Side-chain swaps in a minibinder against a class III aminotransferase

A surface that mixes exposed hydrocarbon with charged side chains poses a double problem: a binder must cover the nonpolar patches without stranding the polar groups beside them. The site considered here, on a class III aminotransferase from Alphaproteobacteria, is of this kind, with leucines, valines and prolines lying close to arginines. All structures are computer models, and every effect on binding is predicted from them rather than measured.

The target sequence is: MACAVAHENLVIIEREHLVEKAGQSGAILHRALASIIGDHPLVGEIRGIGLLAGIELVRDRQSRSAYPLEMGLCSHIANAVLMKGVIIRPTGNSLVICPPFIITEAEIDRIVSALAQGLDEVYAQIQKG

The starting binder, a helical protein of 88 residues, is: HSSEEVLAEIALLYQLAQDLLISEDADEESKELAQEIYEAMKEIFEKHFEGDDEDARMAKVLLDDLAEMMEFFKNNDSPKKIYIFFFV

This is the structural model for those sequences.
């Protein structure tokens, strides 16, 4: 009984530290995304909730029109980013990332850099075709 | 509750479960707790999301990703940051 209660208290304390860390690291992540890819031609809205980020992909930033889903743009970008050692998830015309709460600022920088490079590579391919 | 508030709750639960599974000290109790968190996330998702709007899609990604992670750790006891860049 005492061990179970002490264990539950440790889990509660860990959860509260997780929430605080997610808020702090999330702010760093969203600032980096806005700064580095926020003006990219393929990027529309960037949404942030703690460490969760959603990145809308667009054909035209003004109208917010999208490429056809059958083009597979998000998958092409996710594959380009994967070749740089970063896993991101495509869904519809958006990219989703949700790194662990223990992520460091250096790791955040690495994720956003890989994403920027993947976006640039895929965009260059679109411009040629 | 707004869809954004519900998504925030699901994301927090995802982060808690992820921490339990990738912890160096992870054990069977950690895996059981992660499973309980996953079931709570599913219940919240099913109760509050109906369409395929963006918040629902993002929440579904987190659910599916956690399910995949739990399955991976059934077969592997040396967790890595598989879903985050491997940092030198």
């Amino acid at each position: 009984m005492a061990c179970a209660v002490a264990h539950e208290n440790l889990v509660i304390i860990e959860r509260e530290h997780l929430v605080e860390k997610a808020g702090q690291s999330g702010a760093i992540l969203h600032r980096a995304l806005a700064s580095i890819i926020g003006d990219h031609p393929l990027v529309g809205e960037i949404r942030g909730i703690g460490l969760l980020a959603g990145i809308e992909l667009v054909r035209d930033r003004q109208s917010r029109s999208a490429y056809p889903l059958e083009m597979g743009l998000c998958s092409h970008i996710a594959n380009a980013v994967l070749m740089k050692g970063v896993i991101i998830r495509p869904t519809g015309n958006s990219l989703v990332i949700c790194p662990p709460f223990i992520i460091t600022e250096a790791e955040i920088d690495r994720i956003v850099s890989a994403l920027a490079q993947g976006l640039d590579e895929v965009y260059a391919q679109i411009q040629k075709g | 509750h707004s869809s954004e508030e519900v998504l925030a709750e699901i994301a927090l639960l995802y982060q808690l479960a992820q921490d339990l599974l990738i912890s160096e000290d992870a054990d069977e109790e950690s895996k059981e707790l992660a499973q309980e968190i996953y079931e709570a996330m599913k219940e919240i998702f099913e109760k509050h999301f109906e369409g395929d709007d963006e918040d629902a899609r993002m929440a579904k990604v987190l659910l599916d990703d956690l399910a995949e992670m739990m399955e991976f750790f059934k077969n592997n006891d040396s967790p890595k940051k598989i879903y985050i860049f491997f940092f030198v």

The binder's first helix runs across the target's Ile49, Leu52 and the loop from Cys98 to Ile102, while its third helix faces the strands bearing Arg47, Arg89 and Val96. Every swap is made in the binder, on the running best, and is carried forward only if the mutant improves on it.

With valine in place of Leu7 and lysine in place of Leu16, the complex is predicted to bind less tightly than the starting design. Leu7 rests on the target's Ile49 and Leu52, whereas the shorter valine only grazes Leu52. Lys16 trades a nonpolar contact with the target's Leu18 for a salt bridge to Glu14, which apparently does not repay the combined loss of packing.

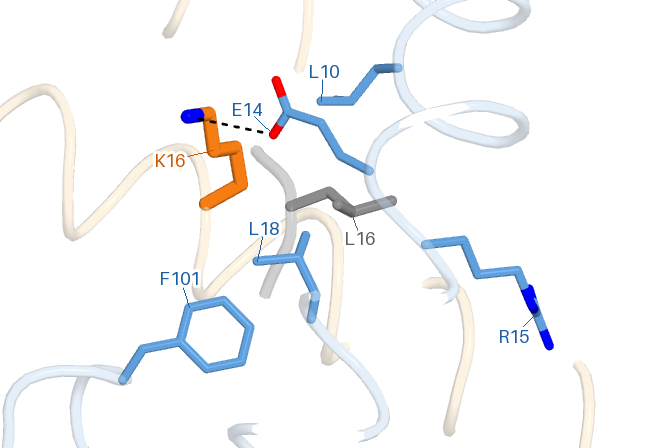
Lysine in place of Leu16 near the target's Glu14 and Leu18, with the old side chain gray, the new one orange and target residues blue. Throughout, dashed lines are the polar contacts of just the one model drawn; the discussion ignores those that don't recur across predictions.

The mutant with leucine in place of Arg57 is a weaker predicted binder than the running best. The long arginine lies against the target's Thr91, and leucine finds no lasting partner. The binder's Glu54 also loses its hydrogen bond to the target's Ser94, so reach may matter more here than hydrophobicity.

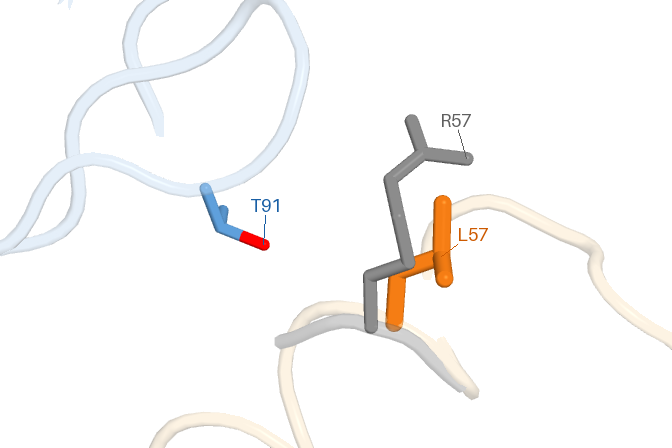
Leucine in place of Arg57, with the target's Thr91.

The computed effect of alanine in place of Leu12, together with leucine in place of Phe85, is a reduction in binding. Both side chains shrink: position 12 gives up its packing on the target's Val19, and position 85 leaves Arg110. Lost surface coverage is the likely cost, though it cannot be apportioned between them.

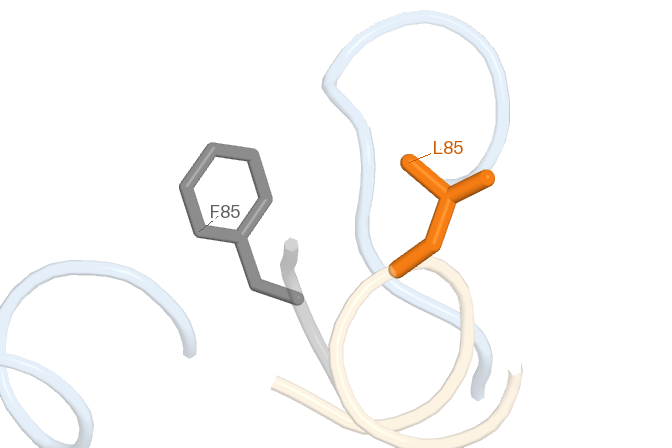
Leucine in place of Phe85, with the old binder laid onto the new pose and no target residue near enough to draw.

With glutamate in place of Asp65, the modelled complex binds more tightly, and this mutant becomes the running best. Both acids form a salt bridge with the target's Arg89, but glutamate also lies against that side chain. Its extra methylene plausibly adds packing while preserving the charge pair. The binder's Tyr83 gains contact with the target's Pro100 as well.

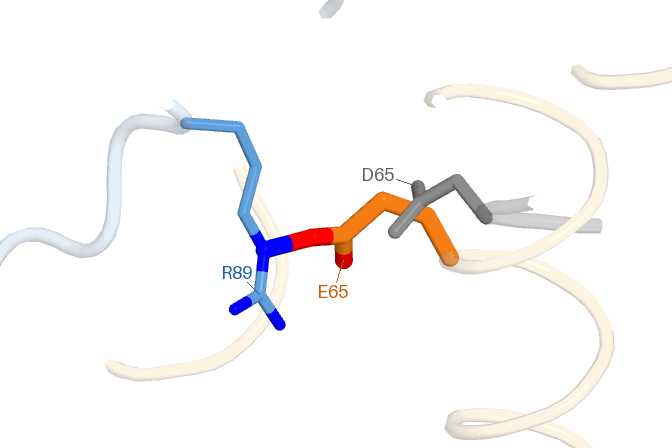
Glutamate in place of Asp65, with the target's Arg89.

The mutant with serine in place of Lys80 is expected to bind about as well as the running best, which stays unchanged. Lysine merely brushes the target's Ile102, and serine makes no persistent contact. The new contact between the binder's Tyr83 and the target's Pro100 disappears too, suggesting that it contributes little.

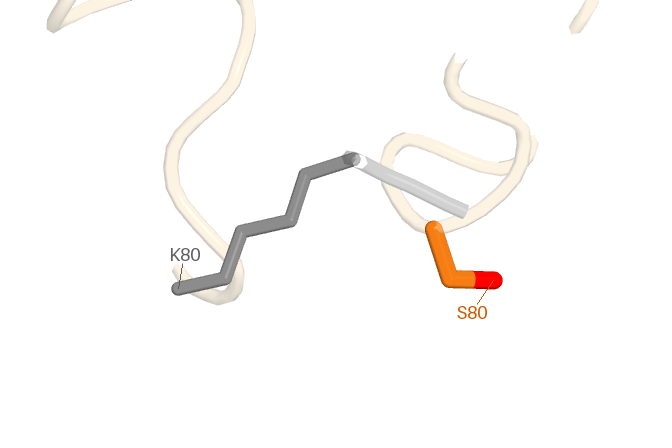
Serine in place of Lys80, with the old binder superposed on the new pose and no target residue close enough to show.

The predicted effect of methionine in place of Ala8 and isoleucine in place of Glu29 is a large reduction in binding. Methionine settles on the target's Ile49, which alanine scarcely reaches, while the binder's Leu7 loses that partner. Position 29 has no stable target contact either way. These contacts do not explain so large a fall.

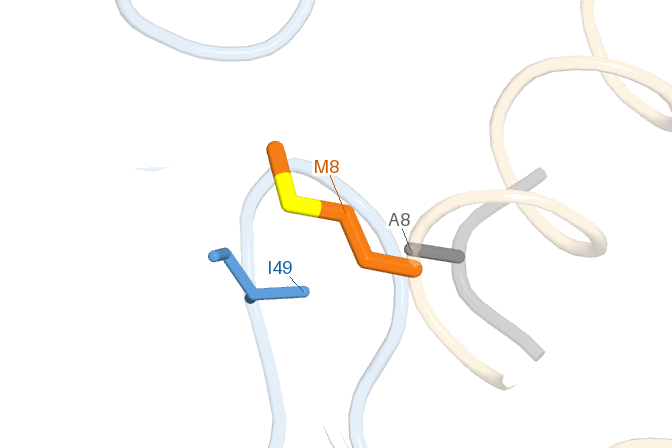
Methionine in place of Ala8, with the target's Ile49.

With asparagine in place of Glu9, the complex is computed to bind less tightly. Glutamate forms a salt bridge with the target's Arg15, and the shorter, neutral amide holds no partner. New contacts elsewhere seem insufficient to replace the charge pair.

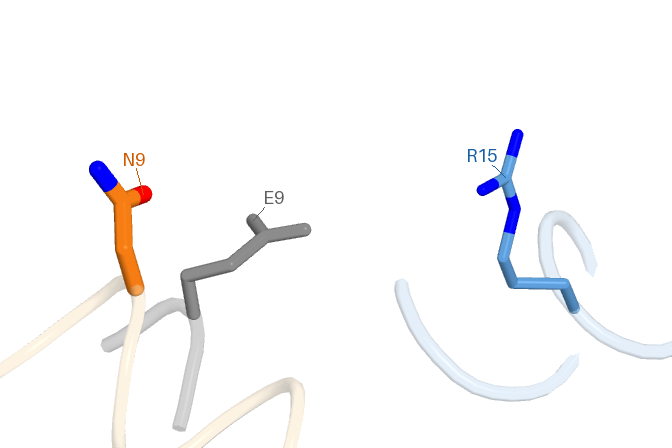
Asparagine in place of Glu9, with the target's Arg15.

The mutant with tyrosine in place of Leu7 and glutamate in place of Asp55 is a far weaker predicted binder. The model cannot place it on the target with confidence, so its contacts are unknown. The old residues meet the target's Ile49 and Leu52 and pair with Arg47, respectively, and either larger replacement might crowd that strand region.

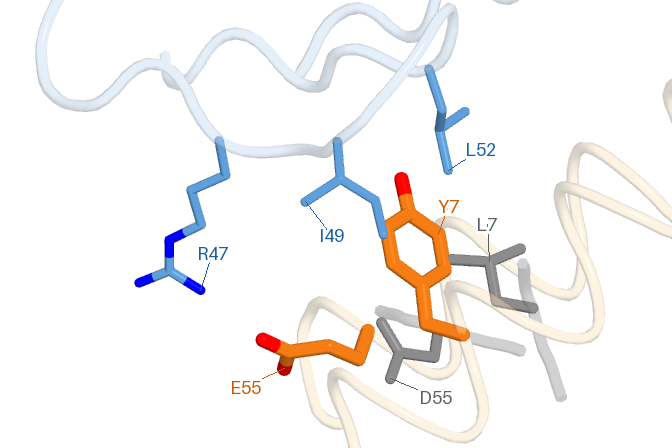
Tyrosine in place of Leu7 and glutamate in place of Asp55, with the target's Arg47, Ile49 and Leu52.

The modelled effect of glutamine in place of Glu32 and threonine in place of Val61 is a large loss of binding. Position 32 stays clear of the interface, but Val61 sits against the target's Arg89, Thr91 and Val96. Threonine hydrogen-bonds to Thr91, yet the pose shifts and the binder's Glu65 loses its packing on Arg89. A hydroxyl may be poorly suited to this enclosed position, although the swap is not tested alone.

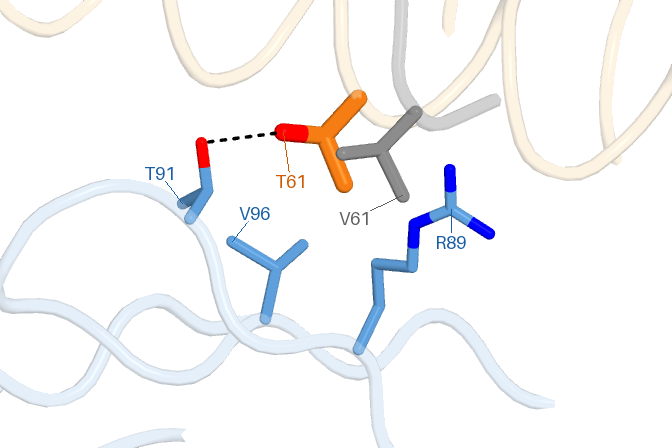
Threonine in place of Val61, with the target's Arg89, Thr91 and Val96.

With glycine in place of Gln18, the complex is expected to bind less tightly. Glutamine covers the target's Pro100, and glycine has no side chain with which to do so. Its flexibility may also loosen the first helix.

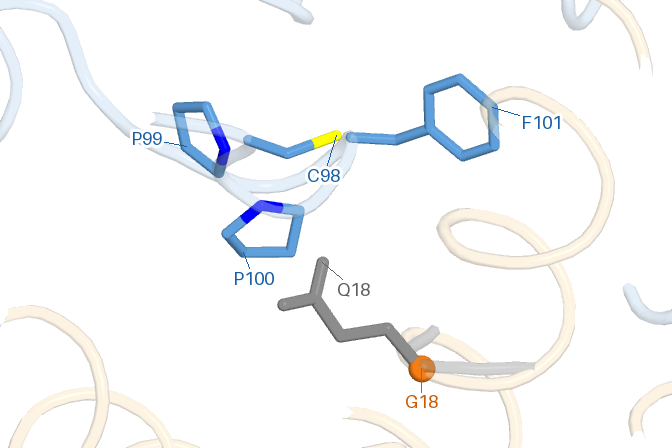
Glycine in place of Gln18, beside the target's loop from Cys98 to Phe101.

The mutant with glutamine in place of Glu9 and leucine in place of Met58 is a much weaker binder in the prediction. A neutral amide at position 9 again forfeits the salt bridge to the target's Arg15. Leucine retains contact with the target's Leu52 but meets Val96 instead of Gly54, perhaps because a branched chain cannot follow methionine's path. Both swaps may contribute.

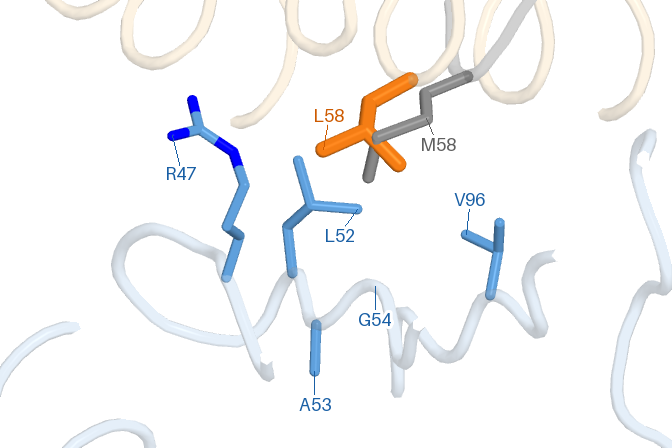
Leucine in place of Met58, with the target's Leu52, Gly54 and Val96.

The computed effect of glutamine in place of His1 and phenylalanine in place of Glu4 is an improvement, and both swaps are carried forward. Neither residue at position 1 engages the target. Glu4 meets only the target's Ile49, whereas the phenyl ring spreads over Arg47, Gly48 and Ile49, making broader coverage the likelier explanation. The binder's Phe87 also acquires new contacts.

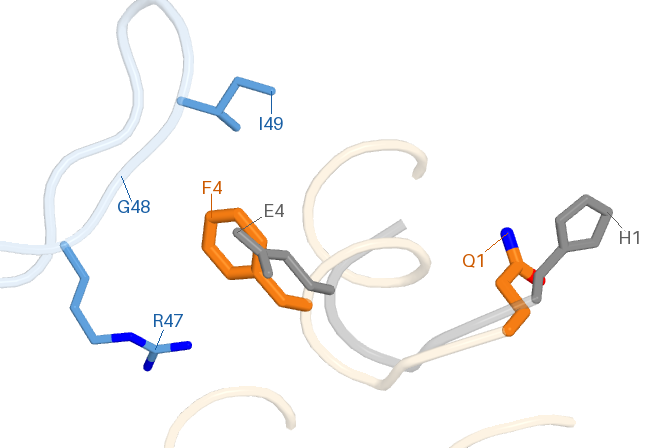
Phenylalanine in place of Glu4 and glutamine in place of His1, with the target's Arg47, Gly48 and Ile49.

With serine in place of Tyr14 and tyrosine in place of Leu16, the complex is predicted to bind more tightly, giving a new running best. Serine all but releases the target's Cys98, while position 16 moves from the target's Val11 and Glu14 onto Leu18. The pose shifts, bringing the binder's Leu12 and Gln15 against the target's Phe101, and Gln15 transfers its backbone hydrogen bond from Pro99 to Leu51. The gain may come from this reseating of the helix.

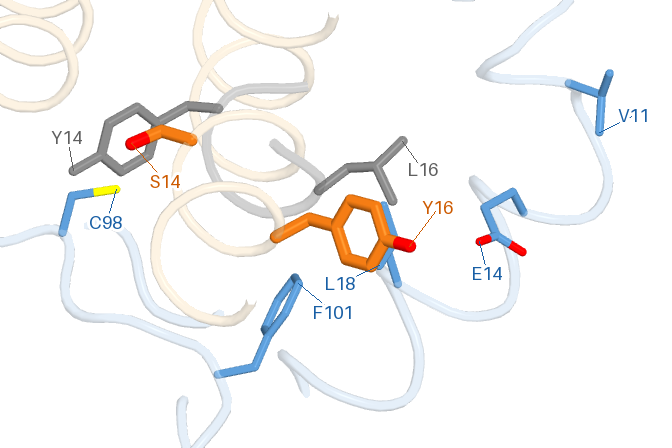
Tyrosine in place of Leu16 and serine in place of Tyr14, with the target's Val11, Glu14, Leu18 and Cys98.

The mutant with histidine in place of Gln1 and serine in place of Asp19 is a roughly equivalent binder in the model and is not retained. Aspartate hydrogen-bonds to the target backbone at Phe101 and Ile102. Serine keeps only the first bond, so a small polar group appears sufficient. Position 1 remains free of the target.

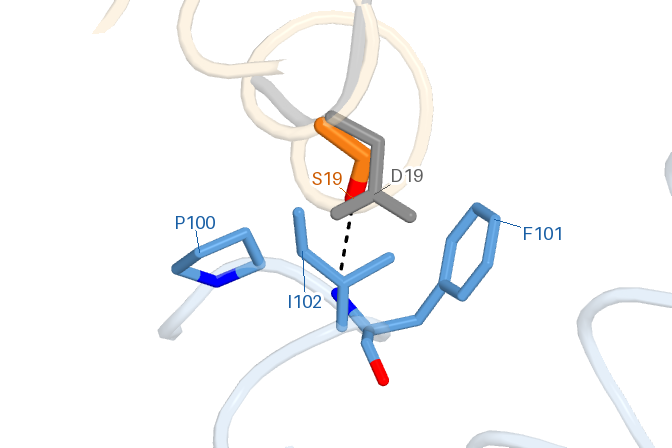
Serine in place of Asp19, with the target's Pro100, Phe101 and Ile102.

The expected effect of isoleucine in place of Leu12 and phenylalanine in place of Tyr16 is a reduction in binding. Leucine spans the target's Leu18, Val19 and Phe101, but isoleucine, branching nearer the backbone, reaches only Phe101. Either ring at position 16 rests on Leu18, which points toward position 12 without excluding a role for the lost hydroxyl.

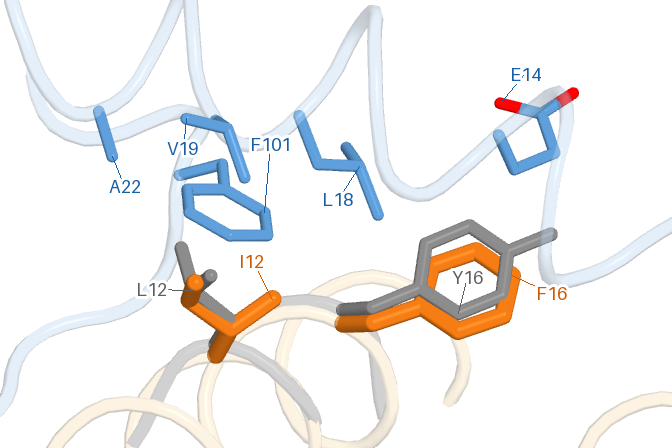
Isoleucine in place of Leu12 and phenylalanine in place of Tyr16, with the target's Leu18, Val19 and Phe101.

With histidine in place of Ala40 and serine in place of Phe85, the modelled complex binds about as tightly as the running best, which stands. Position 40 exchanges the target's His7 for Ala6. Phe85 has no stable contact in this pose, and serine only skims the target's Gly85 and Ile87, so both positions seem peripheral.

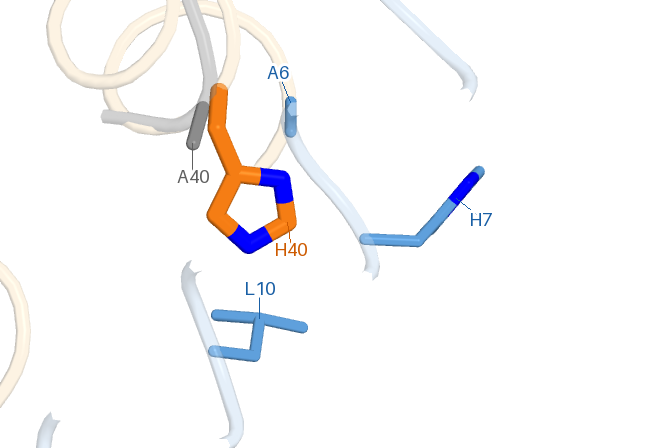
Histidine in place of Ala40, with the target's Ala6, His7 and Leu10.

The mutant with phenylalanine in place of Gln15 and glutamine in place of Glu68 is predicted to be a far weaker binder. The ring contacts the target's Leu51 and Cys98 but cannot reproduce glutamine's hydrogen bond to the Leu51 backbone, and Gln68 surrenders a salt bridge with Arg89. The pose shifts, and the binder's Phe4 and Leu12 lose contacts. Either swap could be responsible.

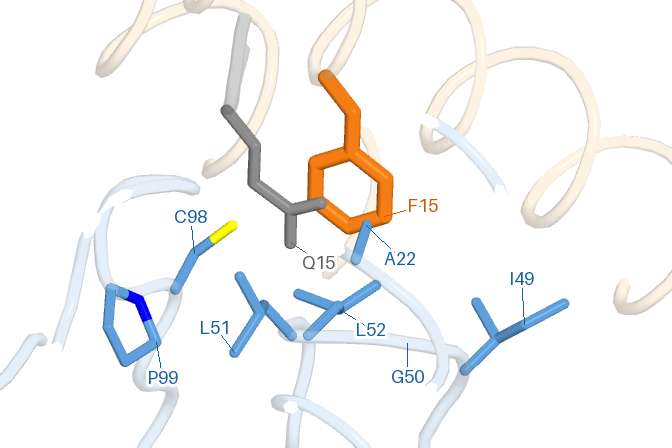
Phenylalanine in place of Gln15, with the target's Leu51, Cys98 and Pro99.

The computed effect of serine in place of Asp19 and glutamine in place of Val88 is an improvement, and both swaps are kept. Serine preserves the hydrogen bond to the target's Phe101 backbone, while glutamine reaches lightly toward Arg110. In a shifted pose, the binder's Tyr16 gains the target's Ile12 and Glu16, and its Glu9 meets Ile13, although Gln15 loses its bond to Leu51. Since Ser19 brings no gain in its earlier pairing, the benefit may depend on Gln88 or on the combination.

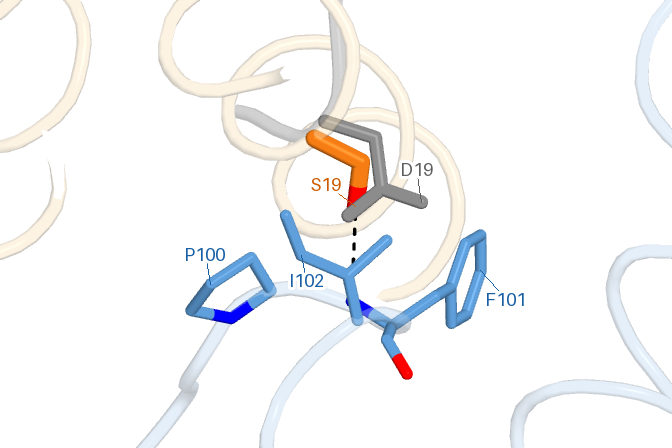
Serine in place of Asp19, beside the target's loop from Pro100 to Ile102.

This mutant is the best design overall, with a confidently modelled interface and far better predicted binding than the start. It carries Gln1, Phe4, Ser14, Tyr16, Ser19, Glu65 and Gln88.

Its sequence is: QSSFEVLAEIALLSQYAQSLLISEDADEESKELAQEIYEAMKEIFEKHFEGDDEDARMAKVLLDELAEMMEFFKNNDSPKKIYIFFFQ

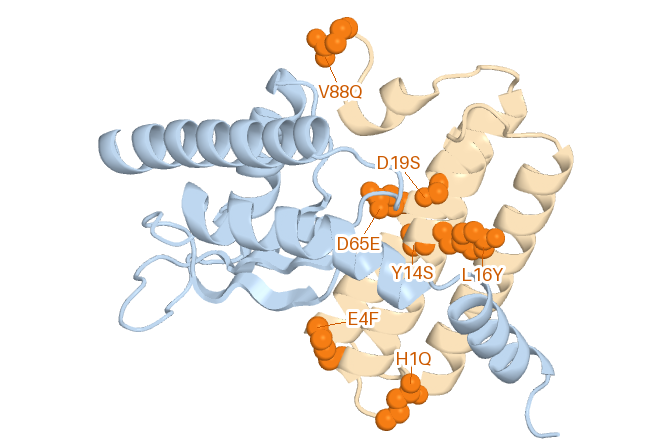
The final complex, with the target pale blue, the binder pale orange and side chains that differ from the start as orange spheres.

The predictions favor a binder whose first and third helices carry the interface, with several preferences inferred from paired swaps. On the first helix they favor an aromatic ring at position 4 over the target's Gly48 and Ile49, leucine at 7 against Leu52, and leucine at 12 with tyrosine at 16 around Leu18 and Phe101. Glutamines at 15 and 18 and a small hydrogen-bonding residue at 19 suit the target's Cys98 to Ile102 loop. Glutamate is preferred to an amide at 9, although its salt bridge is absent from the final pose.

On the third helix, the models favor acids facing the target's arginines: aspartate at 55 for Arg47, and glutamates at 65 and 68 for Arg89. Between them, Arg57 reaches the target's Thr91, while Met58 and Val61 cover Val96. The predictions argue against shortening or reshaping well-seated nonpolar side chains, neutralizing paired acids, putting glycine at 18, and assuming that a new polar bond or added bulk will pay for disturbed packing.